# Fitting a minibinder to ketohydroxyglutarate aldolase

Let's begin with the surface the binder covers. Our target, ketohydroxyglutarate aldolase from Pseudonocardiaceae, presents a sheet of strands flanked by short helical stretches. Valines and leucines make parts of this face greasy, with polar and charged side chains among and around them.

Here is the target, possibly a single domain of the enzyme: MDRAADRKVVVLISEPALHDVEDVVSRLKQAGMAVDAVQAVLGTVTGSAPADVVAGLRAVPGVLDVELQRDLGTR

And here is our starting design, a helical minibinder of 70 residues: EDIEFLELLSDEEFLKFLEAIIKAKKKGSPEAEYLYSLAKEYLERRLEQNPDDKWARVVLRRLEKIFKEQ

Predicted structure:
């Protein structure tokens, strides 16, 4: 059963939201992301999410973009 | 070569490495500038292979700004 085709992702926090990183992280968790680490100085959040959740993460306020980590063959 | 170990890191591990470099820069570590040059080269190679790599572009720009301001 592959209900969790979990994808390792990196979330980019938008420049205006860099002083609200904790709020963005909380919203990401509530949207279904399993957060592994927060790199607040760089404005990135790393973790995993089911593939069908990833699109919803992009709709979270304060998110600039969500990208899959290098397991897509781009390194 | 030192850049080879960066190619083995996951994106999360690489970002943690960048945080460590920034902290080392603040402490005046002489190696911080060399390690920054390696990280910058890695990100630039990533952008050469895929110019639309927004993650690498944004991270490189933020890293450069941090090092210039310190």
């Amino acid at each position: 059963m592959d209900r969790a085709a979990d994808r390792k992702v990196v979330v980019l926090i938008s420049e205006p939201a860099l002083h609200d990183v904790e709020d963005v992280v909380s919203r990401l968790k509530q949207a279904g992301m399993a957060v592994d680490a927060v790199q607040a100085v760089l404005g990135t959040v790393t973790g995993s999410a089911p593939a069908d959740v990833v699109a919803g993460l992009r709709a979270v306020p304060g998110v600039l973009d969500v990208e899959l980590q290098r397991d897509l063959g781009t390194r | 070569e030192d850049i080879e170990f960066l190619e083995l890191l996951s994106d999360e591990e690489f970002l943690k490495f960048l945080e460590a470099i920034i902290k080392a820069k603040k402490k005046g570590s002489p190696e911080a500038e060399y390690l920054y040059s390696l990280a910058k080269e890695y990100l630039e190679r990533r952008l050469e292979q895929n110019p639309d790599d927004k993650w690498a572009r944004v991270v490189l720009r933020r890293l450069e700004k941090i090092f210039k301001e310190q």

The structures are computer models, and every ranking is a prediction from the modelled interface, not a measurement. Each variant makes a few swaps in the best design so far and is compared with it. Swapped residues always belong to the binder.

## 1. Positions 1, 11 and 65

We swap Glu1 to Ser, Asp11 to Leu and Lys65 to Arg. Only Asp11 has steady partners, resting against target Gln69 and Arg70 and hydrogen-bonding to the latter's backbone.

The variant ranks better, and all three swaps carry forward. Leu11 lies against target Val10 and Gln69, Arg65 forms a salt bridge with target Glu15, and Ser1 stays free. Either new interaction could be helping.

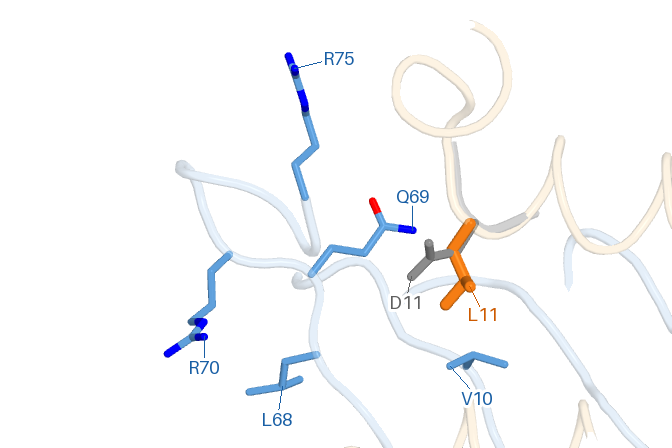
Asp11 to Leu near target Val10, Gln69 and Arg70, with the old side chain gray, the new one orange and target residues blue. In every panel, a dashed line is a polar contact in that particular model; the text goes by what most predictions agree on, which may be fewer bonds.

## 2. Positions 12 and 15

Next come Glu12 to Asp and Leu15 to Ile, in the binder's second helix. Glu12 touches target Thr46, near the similarly charged Asp36, while Leu15 meets target Gln39 and Thr44.

This pair ranks worse. Asp12 only grazes the target, and Ile15 contacts its Val10, Gln39 and Thr46. Shorter reach at 12 or altered branching at 15 may loosen the fit.

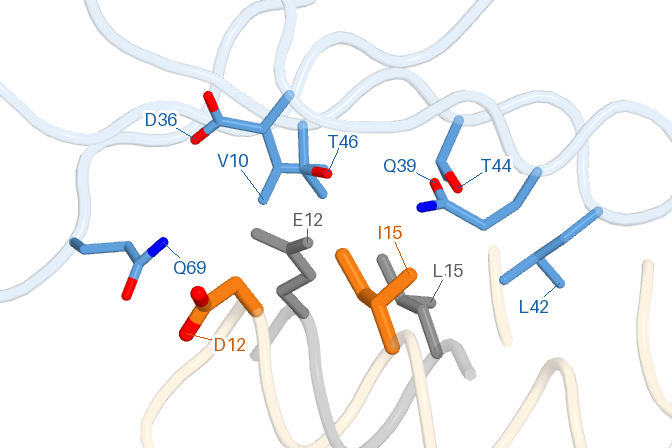
Leu15 to Ile and Glu12 to Asp, with target Val10, Gln39, Thr44 and Thr46.

## 3. Positions 12 and 62

Now take Glu12 to Asn, beside target Thr46, and Arg62 to Ile. From the fourth helix, Arg62 hydrogen-bonds to the target backbone at Ile13, Leu42 and Gly43, pairs with its Glu15 and leans on its Leu18.

The result ranks worse. Asn12 hydrogen-bonds to Thr46, but Ile62 merely touches Leu42. Losing arginine's polar network is the likely cost.

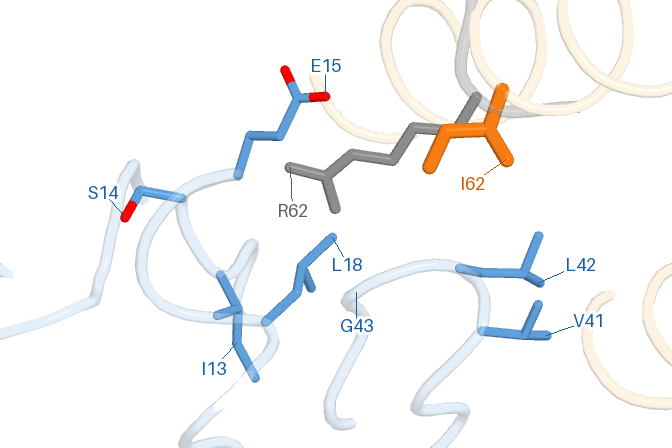
Arg62 to Ile amid target Ile13, Glu15, Leu18, Leu42 and Gly43.

## 4. Positions 19 and 62

Here we swap Glu19 to Trp and Arg62 to Asn. Glu19 rests on target Gln39, and Arg62 holds its network around target Glu15.

This ranks far worse. The model cannot place the binder reliably, so we have no new contacts to read. Asparagine may be too short to replace arginine, though the bulky tryptophan could also interfere.

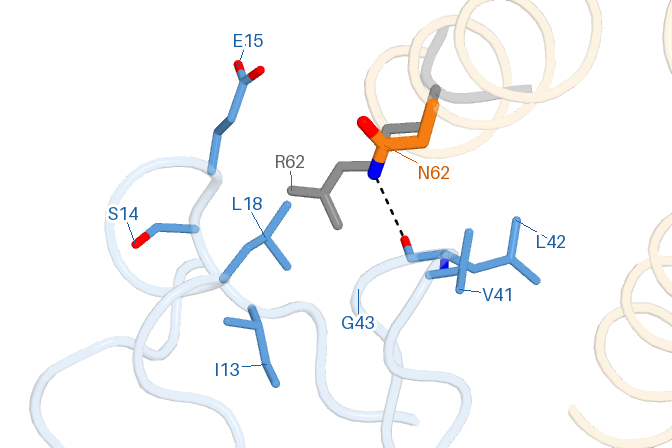
Arg62 to Asn, with target Ile13, Glu15 and Leu42.

## 5. Positions 12 and 65

Consider Glu12 to Thr with Arg65 to Lys. The old residues meet target Thr46 and Glu15, respectively.

The ranking is about the same, and neither swap is kept. Thr12 hydrogen-bonds to Thr46, while Lys65 lacks the salt bridge. Perhaps that bridge matters little, or perhaps removing a negative charge near target Asp36 offsets its loss.

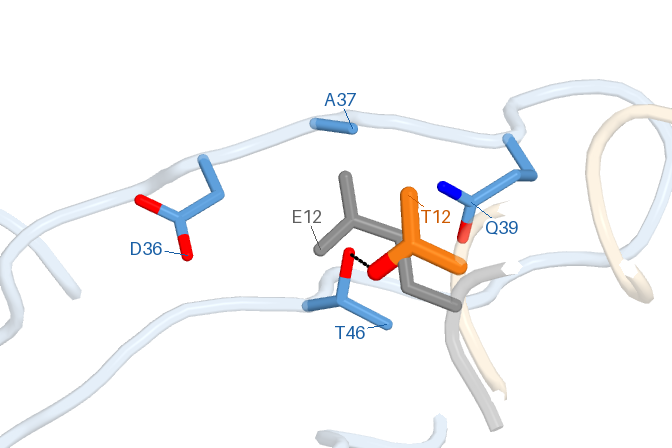
Glu12 to Thr beside target Asp36 and Thr46.

## 6. Positions 7, 12 and 54

This variant combines Glu7 to Met, Glu12 to Asp and Lys54 to Ala. Glu7 brushes target Arg75, Glu12 touches target Thr46, and Lys54 forms a salt bridge with target Asp65.

It ranks worse. Met7 has no lasting partner, and Asp12 hydrogen-bonds to Thr46 and, through backbone, to target Gln69. Alanine cannot pair with Asp65, a loss that may outweigh those bonds.

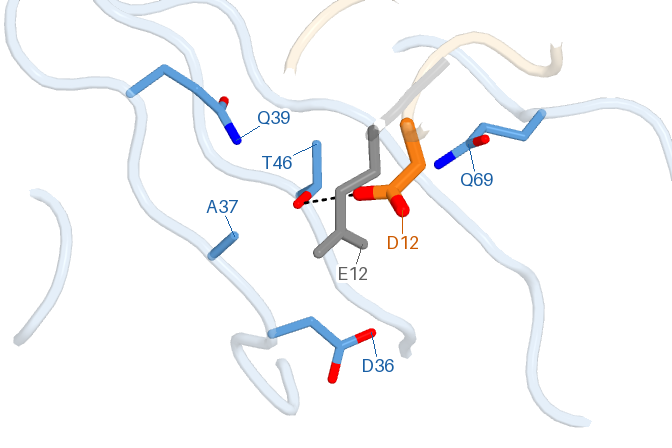
Glu12 to Asp near target Asp36, Thr46 and Gln69.

## 7. Positions 19 and 46

We try Glu19 to Gln, against target Gln39, and Arg46 to His, at a third-helix position currently without a steady partner.

Together they rank worse. Yet Gln19 still meets Gln39, His46 reaches target Leu72, and binder Tyr42 gains a hydrogen bond to the backbone of target Gly73. These contacts don't explain the decline.

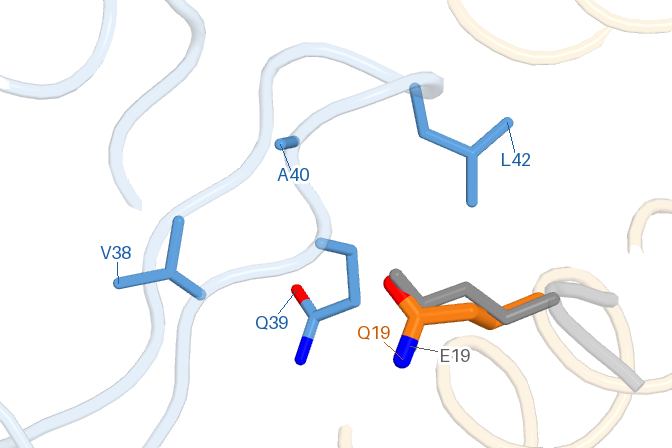
Glu19 to Gln beside target Gln39 and Ala40.

## 8. Positions 19, 54 and 66

The swaps are Glu19 to Arg, Lys54 to Asn and Ile66 to Val. Their existing target partners are Gln39, Asp65 and Val41, in that order.

The combination ranks far worse. Arg19 and Val66 only skim the surface, Asn54 loses the salt bridge, and binder Leu15 leaves Gln39. Several weakened contacts probably add up, despite gains that include a bridge from binder Glu12 to target Lys8.

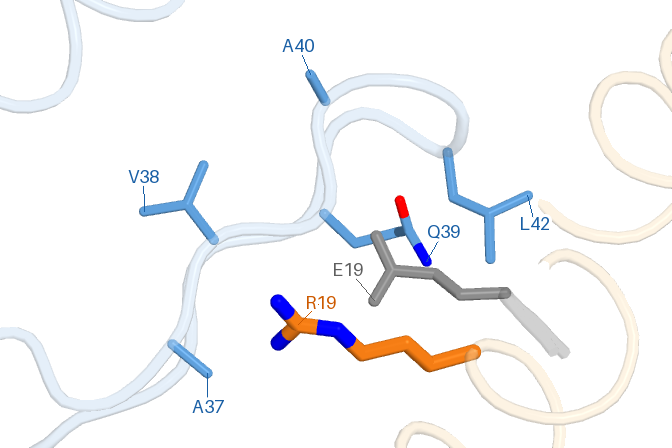
Glu19 to Arg near target Ala37 and Gln39.

## 9. Positions 12 and 22

What about Glu12 to Phe with Ile22 to Val? Glu12 sits on target Thr46, and Ile22, farther along the second helix, covers target Val41 and Leu42.

The design ranks worse. Phe12 spreads across the target's strands, including Lys8, Val10 and Thr46, while Val22 keeps only Val41. Broader contact need not help, and the ring may suit this partly polar patch poorly.

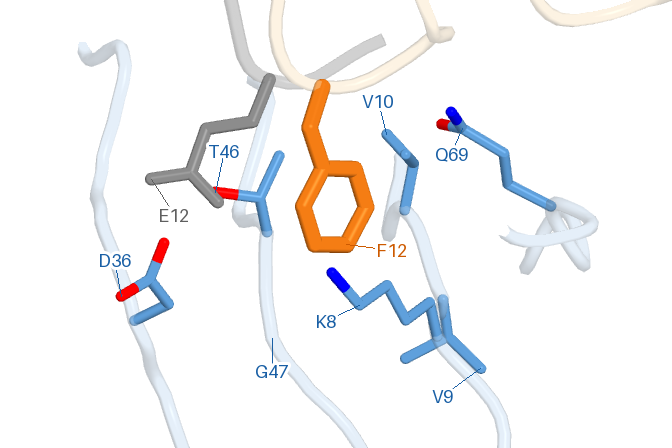
Glu12 to Phe among target Lys8, Val10, Thr46 and Gln69.

## 10. Positions 46, 62 and 66

Now we swap Arg46 to Asn, Arg62 to Tyr and Ile66 to Val. Arg46 is unengaged, Arg62 grips the target's backbone and Glu15, and Ile66 touches target Val41.

This one ranks far worse. Tyr62 retains just the hydrogen bond to target Ile13's backbone, and Asn46 and Val66 make only glancing contact. The reduced network at 62 and shorter side chain at 66 may both contribute.

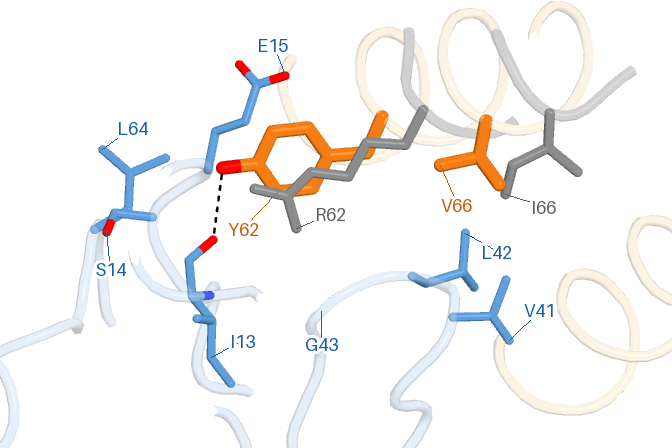
Arg62 to Tyr and Ile66 to Val, with target Ile13, Glu15 and Val41.

## 11. Positions 22 and 55

Ile22 to Val returns, alongside Trp55 to Leu. Ile22 covers target Val41 and Leu42, while Trp55, in the fourth helix, lies against target Leu12 and Glu67.

The pair ranks better, and both swaps join the best design so far. Leu55 meets target Val10 and makes a backbone hydrogen bond to Glu67. Val22 keeps Val41 as binder Leu15 picks up Leu42. Smaller hydrophobic residues may let the helices settle more comfortably, although neither swap is tested alone.

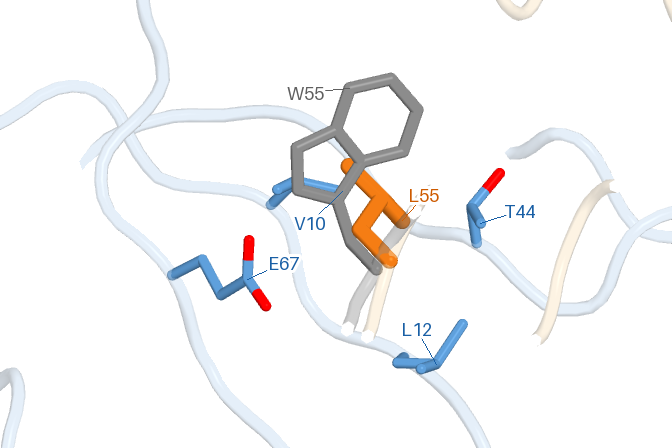
Trp55 to Leu near target Val10, Leu12 and Glu67.

## 12. Positions 15 and 55

Next are Leu15 to Arg and Leu55 to Ile. Leu15 nestles among target Gln39, Leu42 and Thr44, and Leu55 engages target Val10 and Glu67.

The variant ranks worse. The binder shifts, bringing Arg15 to target Ala37 and Thr46, and Ile55 to target Leu12 and Glu67. Plausibly, a long charged side chain cannot occupy leucine's niche.

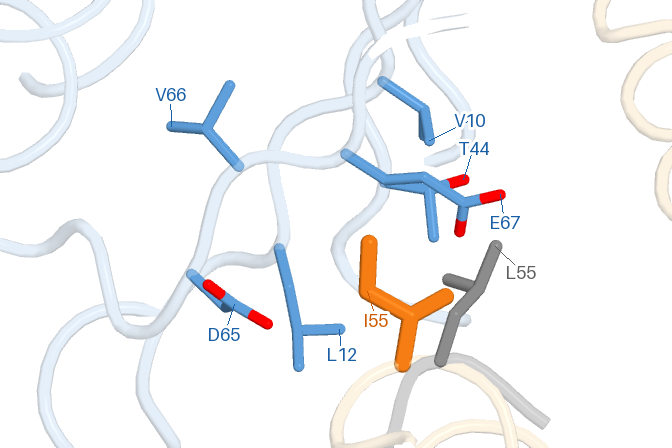
Leu55 to Ile, with target Val10, Leu12 and Glu67.

## 13. Positions 11, 18 and 26

We combine Leu11 to Asp, Leu18 to Ile and Lys26 to Ala. Leu11 contacts target Val10, Gln69 and Leu72, binder Leu18 touches target Leu42, and Lys26 brushes target Val41.

The ranking hardly moves, so nothing carries forward. Ile18 keeps Leu42, and Ala26 is free. Asp11 keeps Gln69 and hydrogen-bonds to target Arg70's backbone, possibly compensating for lost hydrophobic contact.

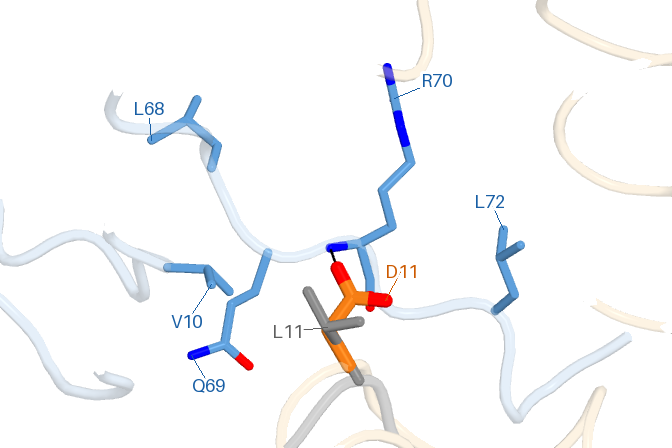
Leu11 to Asp beside target Gln69, Arg70 and Leu72.

## 14. Positions 12 and 18

Here Glu12 to Asp accompanies Leu18 to Phe. Glu12 now hydrogen-bonds to target Thr46, and binder Leu18 rests on target Leu42.

These swaps rank far worse. Both new residues still touch those partners, but the hydrogen bond disappears, the binder moves, and its Leu11 leaves target Gln69 and Leu72. The larger ring may wedge the helix aside, with the shorter acid adding to the cost.

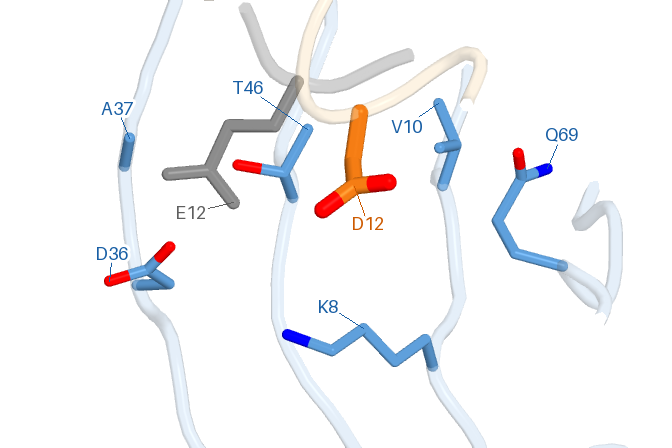
Glu12 to Asp among target Lys8, Asp36 and Thr46.

## 15. Positions 9 and 12

Take Leu9 to Ser and Glu12 to Asn. Leu9, in a loop, shares a backbone hydrogen bond with target Gly73, while Glu12 bonds to target Thr46.

The outcome is a worse rank. Asn12 hydrogen-bonds to target Asp36 and Thr46, but Ser9 disengages. Since the lost bond uses backbone atoms, leucine may help by positioning the loop.

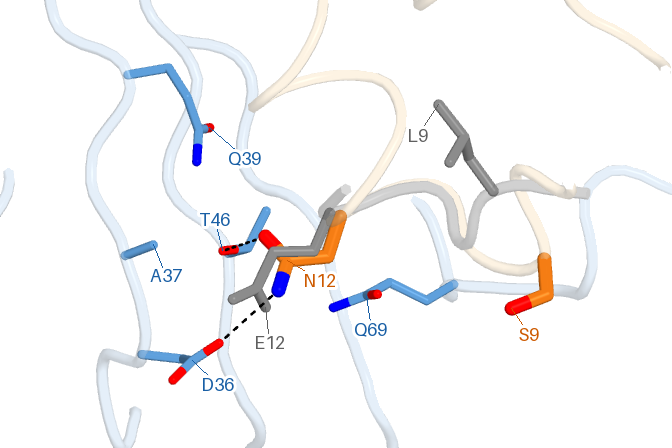
Glu12 to Asn and Leu9 to Ser, with target Asp36 and Thr46.

## 16. Positions 12 and 53

We swap Glu12 to His and Asp53 to Pro. Each old residue sits near a target acid: Glu12 by Asp36, and the loop residue Asp53 by Glu67.

This ranks worse, despite removing those like charges. His12 keeps a hydrogen bond to target Thr46, and Pro53 scarcely reaches Glu67. The contacts offer no clear cause, though proline might strain the loop.

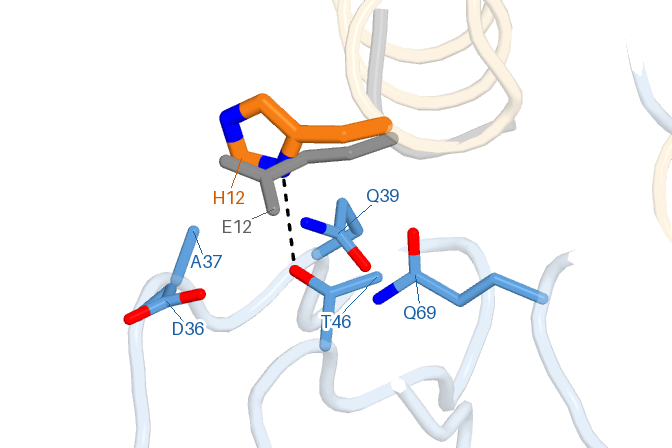
Glu12 to His near target Asp36 and Thr46.

## 17. Positions 8 and 9

Now come Leu8 to Tyr and Leu9 to Ala. Leu8 grazes target Gly73, and Leu9 bonds to it backbone to backbone.

The design ranks worse. Neither replacement holds the target, and gains elsewhere don't make up the difference. Again, we can suspect that leucine helps shape this stretch of the binder.

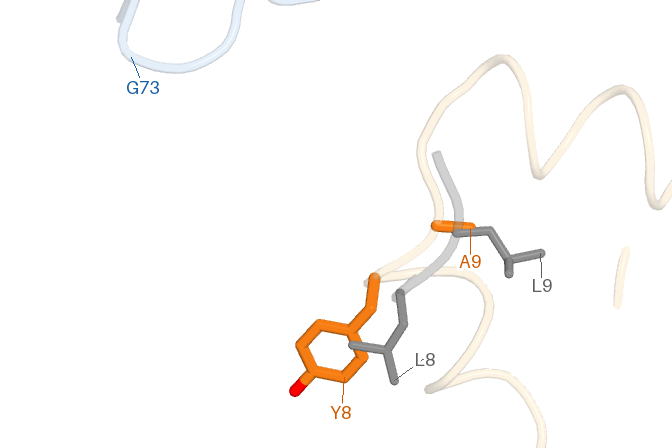
Leu9 to Ala and Leu8 to Tyr, with target Gly73.

## 18. Positions 16 and 62

Consider Lys16 to Arg with Arg62 to Tyr. Lys16 skims target Ala37 and Gln39, while Arg62 engages target Ile13, Glu15, Leu18 and Leu42.

Together these rank worse. Arg16 finds no lasting partner. Tyr62 hydrogen-bonds to the backbone of Ile13 and Glu15 and touches Leu18, but a neutral ring cannot supply the salt bridge, which probably matters.

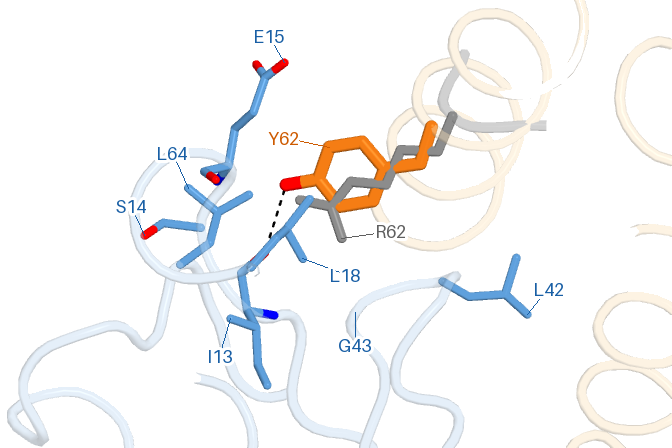
Arg62 to Tyr amid target Ile13, Glu15 and Leu18.

## 19. Positions 11 and 14

We pair Leu11 to Asp with Phe14 to Val. Both old residues touch target Leu72, and Leu11 also meets target Val10 and Gln69.

The variant ranks better, and both swaps stay. Asp11 keeps Gln69, while Val14 makes no persistent contact. Elsewhere, binder Glu12 and Arg62 gain backbone-mediated hydrogen bonds with target Gln69 and Gly43, respectively, and binder Leu63 replaces binder Leu18 against target Leu42. The benefit may come from reseating the interface.

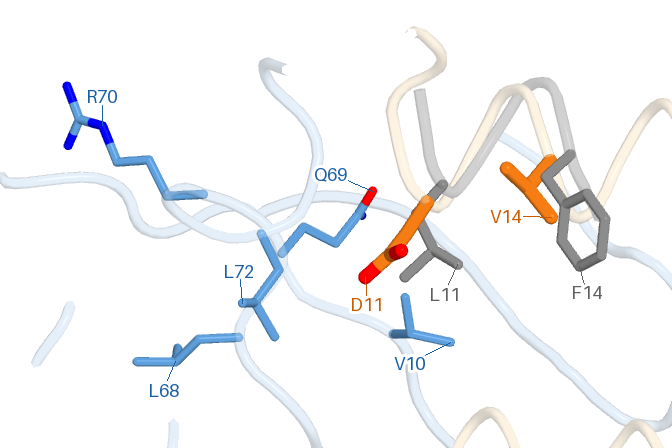
Leu11 to Asp and Phe14 to Val, with target Val10, Gln69 and Leu72.

## What this target wants

Variant 19 is the best overall, ranking far better than the start, with a confidently predicted interface. It carries Glu1 to Ser, Phe14 to Val, Ile22 to Val, Trp55 to Leu and Lys65 to Arg, with Asp11 restored.

Its sequence is: SDIEFLELLSDEEVLKFLEAIVKAKKKGSPEAEYLYSLAKEYLERRLEQNPDDKLARVVLRRLERIFKEQ

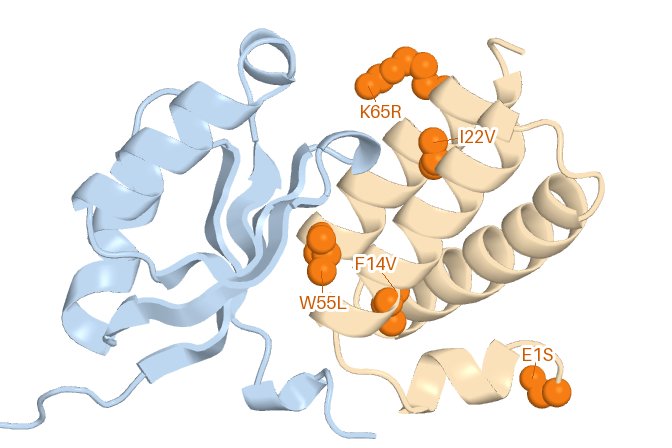
The final complex, with the target pale blue, the binder pale orange and side chains that differ from the start as orange spheres.

The predictions favor a hydrophobic center of modestly sized side chains: binder Leu15, Val22, Leu55, Val58 and Leu63, covering target Val10, Leu12, Val41 and Leu42. Around it, they favor long, charged side chains. Binder Arg62 has the strongest case, joining backbone hydrogen bonds with a salt bridge to target Glu15, and every variant replacing it ranks worse. Binder Lys54 pairs with target Asp65, and binder Glu12 reaches target Lys8 and Thr46, although threonine may be tolerated at 12. The value of binder Arg65 is less certain.

On the binder, the predictions also favor keeping Leu9, Glu19 and Ile66, and avoiding aspartate at 12, a charge at 15 or a bulky ring at 18. Because the swaps always come in groups, each of these preferences remains an inference.